Mutating a minibinder against an RNase A-like domain

The target was an RNase A-like domain-containing protein from Pseudomonadales.

Target sequence: MLRTPLERHGPDVTDTYLKDRVVTELADKGRTGLRTAFNDRAQMESAISKTFAIRKQEIDAWITSNPKAGVPKAFESDPGLENLGRGFEVLTSGGPVVEIKKSMPKVSLVLMPDGKGGYLIHTAHPL

Starting binder: SIFLDESEFIRAWIEVMEDAVKEGLPDKDILKLGEKFEEAYDDDPDAFDEAMEMYEELMKEREEE

In silico complex, binder last:
Amino acid sequence: MLRTPLERHGPDVTDTYLKDRVVTELADKGRTGLRTAFNDRAQMESAISKTFAIRKQEIDAWITSNPKAGVPKAFESDPGLENLGRGFEVLTSGGPVVEIKKSMPKVSLVLMPDGKGGYLIHTAHPL
Amino acid sequence: SIFLDESEFIRAWIEVMEDAVKEGLPDKDILKLGEKFEEAYDDDPDAFDEAMEMYEELMKEREEE
């Protein structure tokens, strides 16, 4: 199912990795935002598979439109698996890095067309 | 430099690429720009600014033609 490694959002990334990304990429630069990863590989694979099923008609229409290579498309779904992810965030500029407390029940699936009628999974993340 | 969370990075990337298509940039330039954004996504957030600079230059060159 998954053909592209998910180095940034896969279930094997560490909390230290996510915190370090928030610190260096957001907090140290005075920005707000978050960095997340899936909790579990089986859950991640199920969520992605369900997103393909849920958004099948839209994905089929998108690829049939012959999208240009280099122009990705995001497809979002709630696969009904409750909280899919974990992560850290900075809620206010100059504020502390904190653990995300809210549930992340959705997945964003990012597909990259090859310009020849095909595509591949570029990345996916919980939200 | 602009620093986005990953959701924001991907949204901005898609918006820029869709704008490039709408504005009629040649396919070669669209592919190069997409590769630059993909490289930026893989490397680090500071590379996002480099991709945006490439986009801005491509748009300027088009306007001057």

All structures and binding effects described here were predicted by computation, and none was measured.

Step 1. Summary for L4G: a predicted improvement. In the binder's opening loop, Leu4 had only grazed the target's Leu26 and Arg35. Gly4 formed a backbone-to-backbone hydrogen bond with Leu34 and another backbone hydrogen bond with Arg35, although binder Glu6 stopped packing against target His9. Glycine's small size and flexibility probably let the loop approach this strand. The variant became the parent sequence.

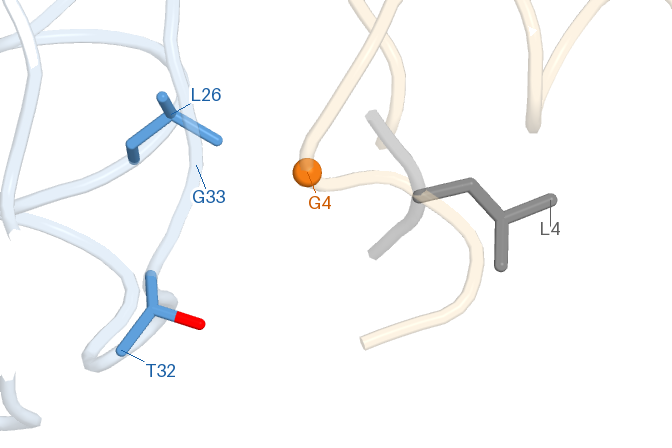
L4G near target Leu26, Thr32 and Gly33, with the old side chain gray, the new residue orange and target residues blue. In every panel, a dashed line is a polar contact in that particular model; a bond that most other predictions lack is treated as absent in the text.

Step 2. With W13S present, the binder's hold was predicted to loosen sharply. Trp13, in the first helix, had rested against the target's Pro72, Met112 and His122. The variant had no reliable pose, plausibly because serine could not cover the surface spanned by the large aromatic ring. Trp13 stayed.

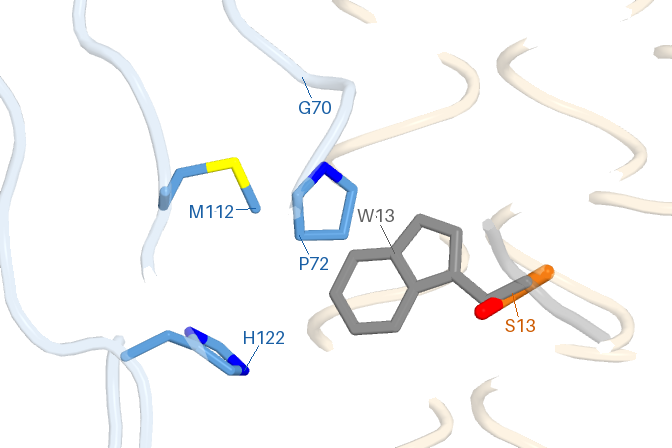
W13S laid onto the parent's pose, with target Pro72, Met112 and His122.

Step 3. Benchmarked against the parent sequence, I14F ranked far lower for predicted binding. Ile14, also in the first helix, had packed against target Pro72, Lys73 and Ala74. Phenylalanine is hydrophobic too, but its rigid ring may have been too bulky here. No dependable pose emerged, and Ile14 was kept.

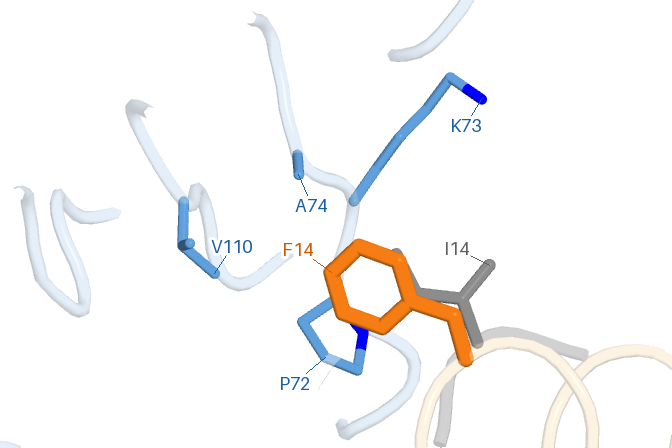
I14F beside target Pro72, Lys73, Ala74 and Val110.

Step 4. Summary for S1V+M17Q+V21W+Y41V: a large predicted setback. Ser1 had lacked a steady contact, while Met17 and Val21 had touched target Val71 and Lys68. Tyr41, in the second helix, had packed on target Thr123 and made a backbone hydrogen bond with Arg8. The variant could not be placed reliably, and no single mutation could be blamed. All were discarded.

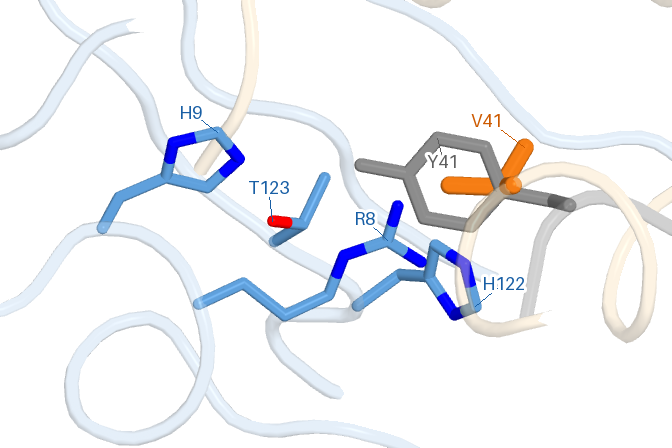
Y41V laid onto the parent's pose, with target Arg8, His9, His122 and Thr123.

Step 5. Provided D27Q was present, the modelled hold weakened. Asp27, in the second helix, had formed a salt bridge with target Lys68. Neutral Gln27 instead hydrogen-bonded to the backbone of Ala69, and binder Trp13 and Ile30 lost their packing on Met112 and Lys68, respectively. The new bond apparently could not replace the charge pair and that packing, so Asp27 remained.

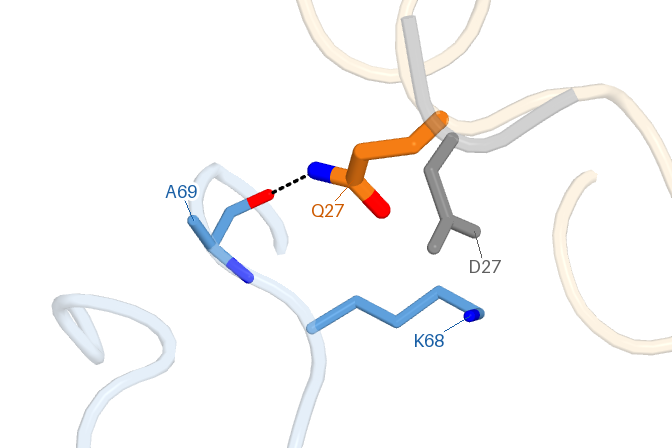
D27Q with target Lys68 and Ala69.

Step 6. Measured against the parent sequence in the predictions, G4Q+E6A+Y41H ranked far lower. Gln4 gave up glycine's backbone bonds and merely brushed target Thr32 and Gly33. Ala6 lost glutamate's hydrogen bond to target His9 and salt bridge with Arg21, and His41 kept no steady contact. Any of these losses could have contributed, and the parent was unchanged.

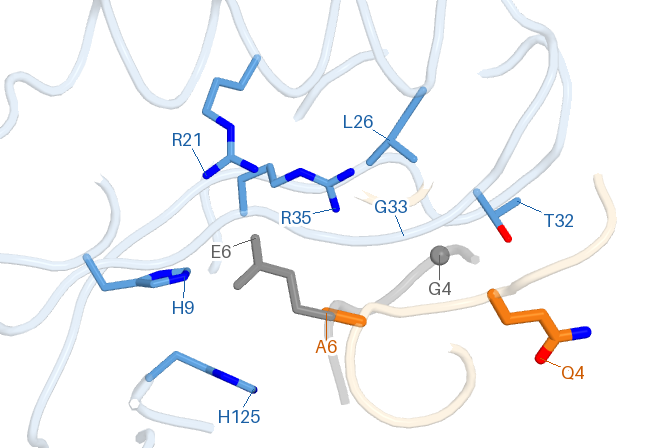
G4Q and E6A, with target residues including His9, Arg21, Thr32, Gly33 and Arg35.

Step 7. Summary for Y41E: a computed gain. Tyrosine's contacts with target Arg8 and Thr123 gave way to Glu41 packing against His122 and hydrogen-bonding to it. Binder Glu6 also gained packing on His125. A flexible side chain ending in a carboxylate seemed well suited to reaching the histidine, and Y41E was carried forward.

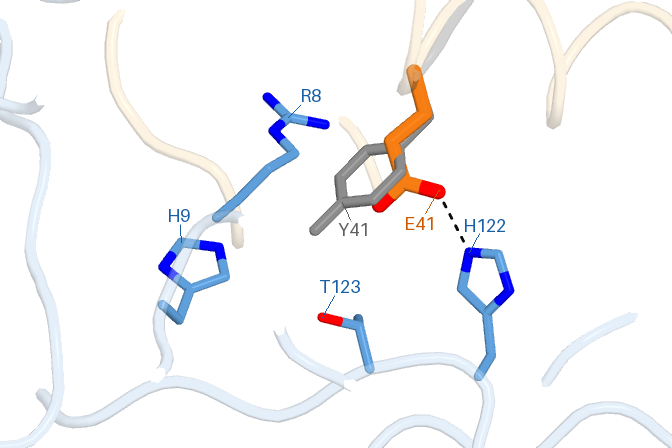
Y41E among target Arg8, His9, His122 and Thr123.

Step 8. With I30L in place, the hold was expected to loosen. Both side chains packed on target Lys68 from the second helix. Elsewhere, binder Glu6 gained a salt bridge with Arg21 but left His125, Val21 left Lys68, and Glu41 stopped packing on His122. The different branching may have shifted the binder, though the local contact did not explain the result. Ile30 stayed.

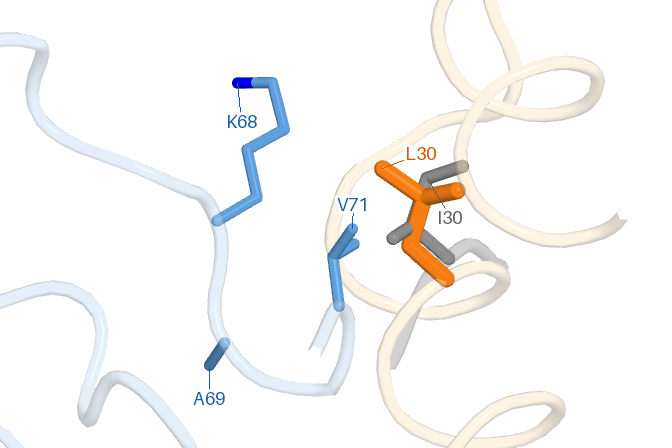
I30L near target Lys68, Ala69 and Val71.

Step 9. Compared with the parent sequence, I2H+D5S+S7H+E56D ranked higher for predicted binding. Ser5 packed on target Leu34, which Asp5 had only skimmed. In the first helix, His7 traded serine's hydrogen bond to His125 for packing on His125 and Leu127, while Glu6 lost its His125 contact. Positions 2 and 56 had no steady contacts before or after. Broader packing may have helped, but no mutation was tested alone. All four were adopted.

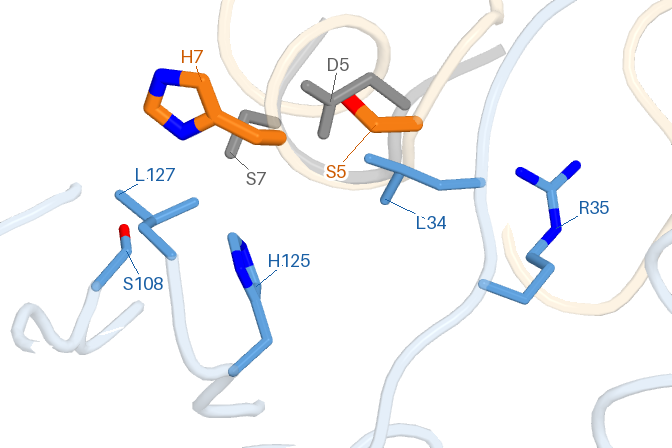
S7H and D5S, with target Leu34, Arg35, His125 and Leu127.

Step 10. Summary for A12F+E38M+E63A: a predicted improvement. In the second helix, Glu38 had packed only on target His122, whereas Met38 also reached Met112. Positions 12 and 63 made no steady contact in either form. Extending the nonpolar patch shared with binder Trp13 was a plausible explanation, although E38M was not isolated. The three mutations joined the parent sequence.

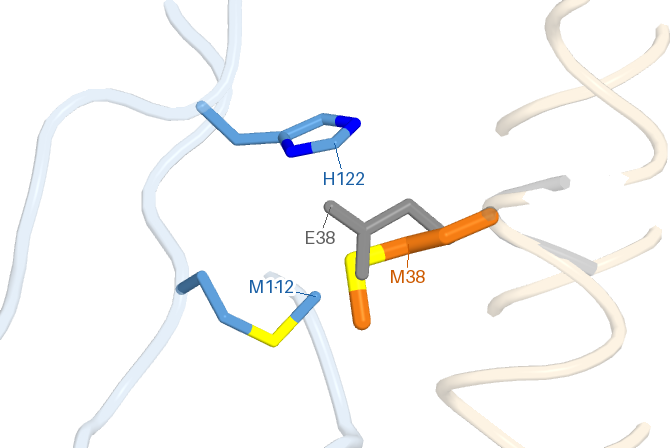
E38M against target Met112 and His122.

Step 11. Provided I30L+L31A+D43G were present together, the predicted hold stayed about the same. Leu30 still touched target Lys68, Ala31 kept little of leucine's packing on Ala69, and Gly43 removed a loop contact that had put a negative charge beside target Glu25. Binder Trp13 gained a hydrogen bond to the Gly70 backbone, and Asp27 gained packing on Lys68 as Val21 lost it. Gains and losses may have cancelled, and the parent was retained.

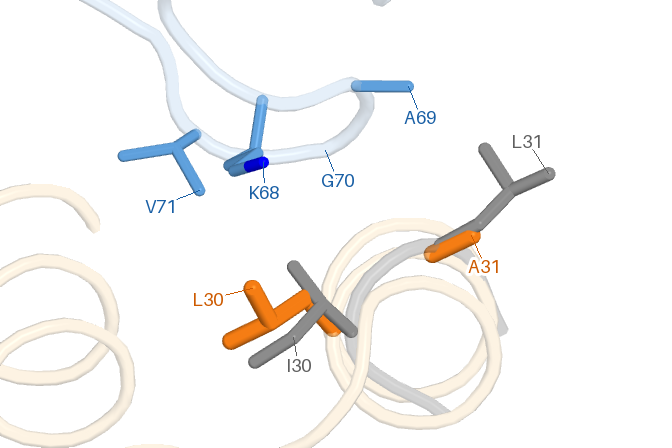
I30L and L31A beside target Lys68, Ala69, Gly70 and Val71.

Step 12. Benchmarked against the parent sequence, E41V ranked lower for computed binding. By now Glu41 packed on target Pro5 and His122, hydrogen-bonded to His122 and made a backbone hydrogen bond with Arg8. Val41 scarcely reached Arg8, and binder Asp43 stopped packing on Glu25. Valine probably lacked both the length and the polar tip needed, so Glu41 remained.

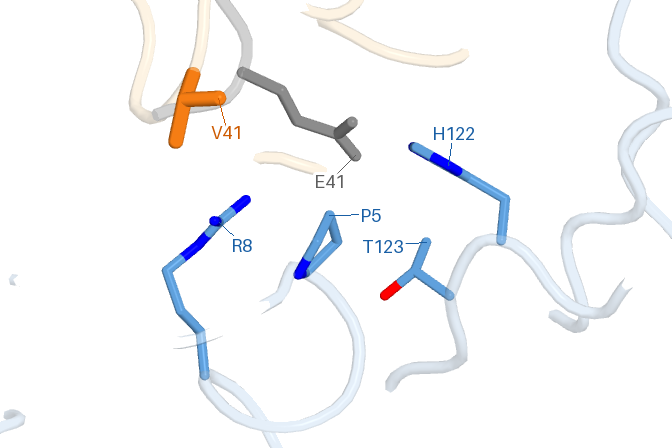
E41V with target Pro5, Arg8, His122 and Thr123.

Step 13. Summary for R11N: a neutral change in the predictions. Neither arginine nor asparagine at this first-helix position made a steady target contact, which likely explained why removing the charge mattered little. Arg11 was kept.

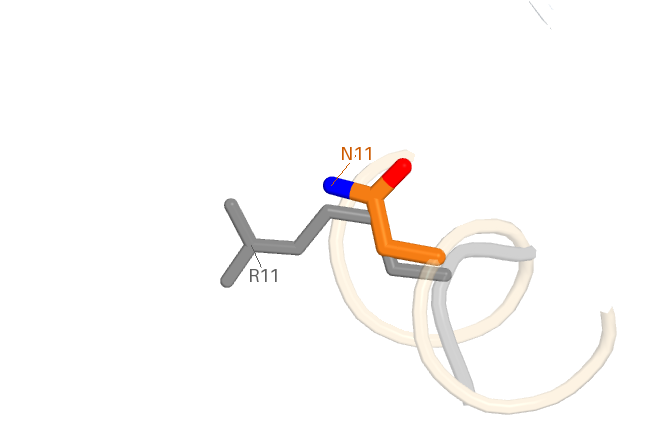
R11N, with no target residue close enough to be drawn.

Step 14. With I30T present, the hold was predicted to loosen greatly. Ile30 had packed on target Lys68, and the variant yielded no trustworthy pose. Threonine branches like isoleucine but is smaller and polar, so it may have weakened packing against the lysine's hydrocarbon stem or within the binder itself. It was not adopted.

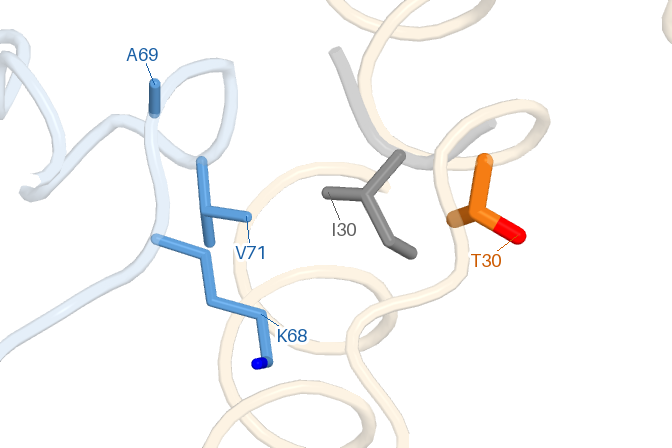
I30T laid onto the parent's pose, near target Lys68, Ala69 and Val71.

Step 15. Set against the parent sequence, V21I ranked about equally for predicted binding. In the first helix, Ile21 preserved valine's packing on target Lys68 and also reached Val71. The extra contact brought no clear benefit, and Val21 stayed.

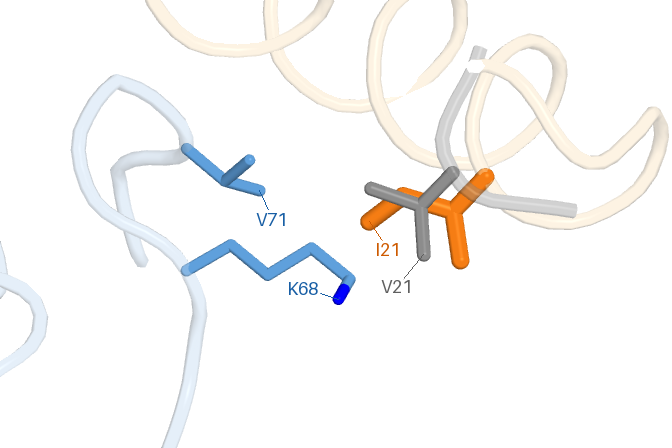
V21I beside target Lys68 and Val71.

Step 16. Summary for S1Q+W13P+M17G: a large computed setback. Ser1 had by then made a backbone hydrogen bond with target Arg31, Trp13 had covered Pro72, Met112 and His122, and Met17 had touched Val71. No reliable pose remained. Proline and glycine removed nonpolar bulk and may have destabilized the first helix, but the mutations' effects could not be separated. All were dropped.

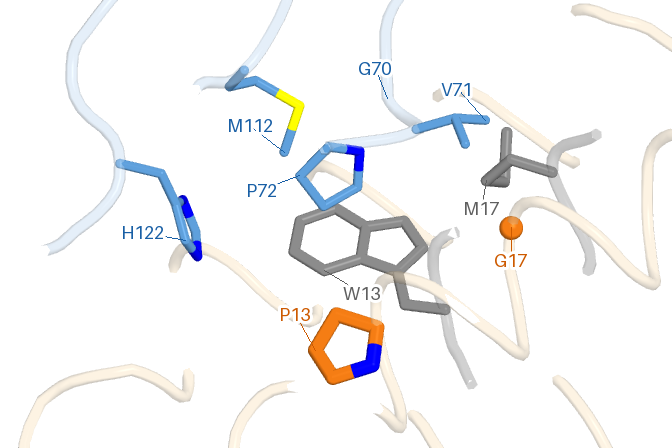
W13P and M17G, with target Val71, Pro72, Met112 and His122.

The best design came from step 10 and carried I2H+L4G+D5S+S7H+A12F+E38M+Y41E+E56D+E63A. Its predicted binding ranked far above the starting binder's, with a confidently modelled interface.

Final binder: SHFGSEHEFIRFWIEVMEDAVKEGLPDKDILKLGEKFMEAEDDDPDAFDEAMEMYDELMKERAEE

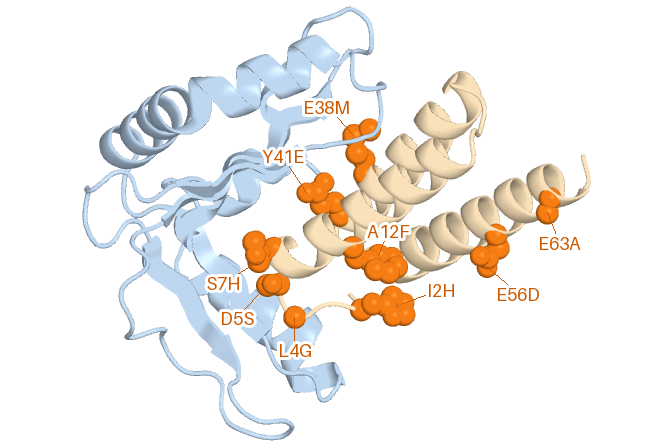
The final complex, with the target pale blue, the binder pale orange and side chains that differ from the start as orange spheres.

The predictions favored a nonpolar core, with binder Trp13 over target Pro72, Met112 and His122, Ile14 along Pro72 to Ala74, and Ile30 against Lys68. Ile10, Met17 and Leu31 added packing, though none was mutated alone, and position 21 accepted valine or isoleucine.

Around that core, they favored glycine at binder position 4 for backbone bonding to target Leu34 and Arg35, an acidic residue at 27 to pair with Lys68, and glutamate at 41 to hydrogen-bond with His122. Ser5, His7 and Met38 extended the packing but were supported only as parts of combined mutations.

The changes to avoid, by these predictions, were shrinking Trp13, putting a bulky ring at 14, neutralizing Asp27, replacing Glu41 with valine, and substituting threonine or, on its own, leucine for Ile30.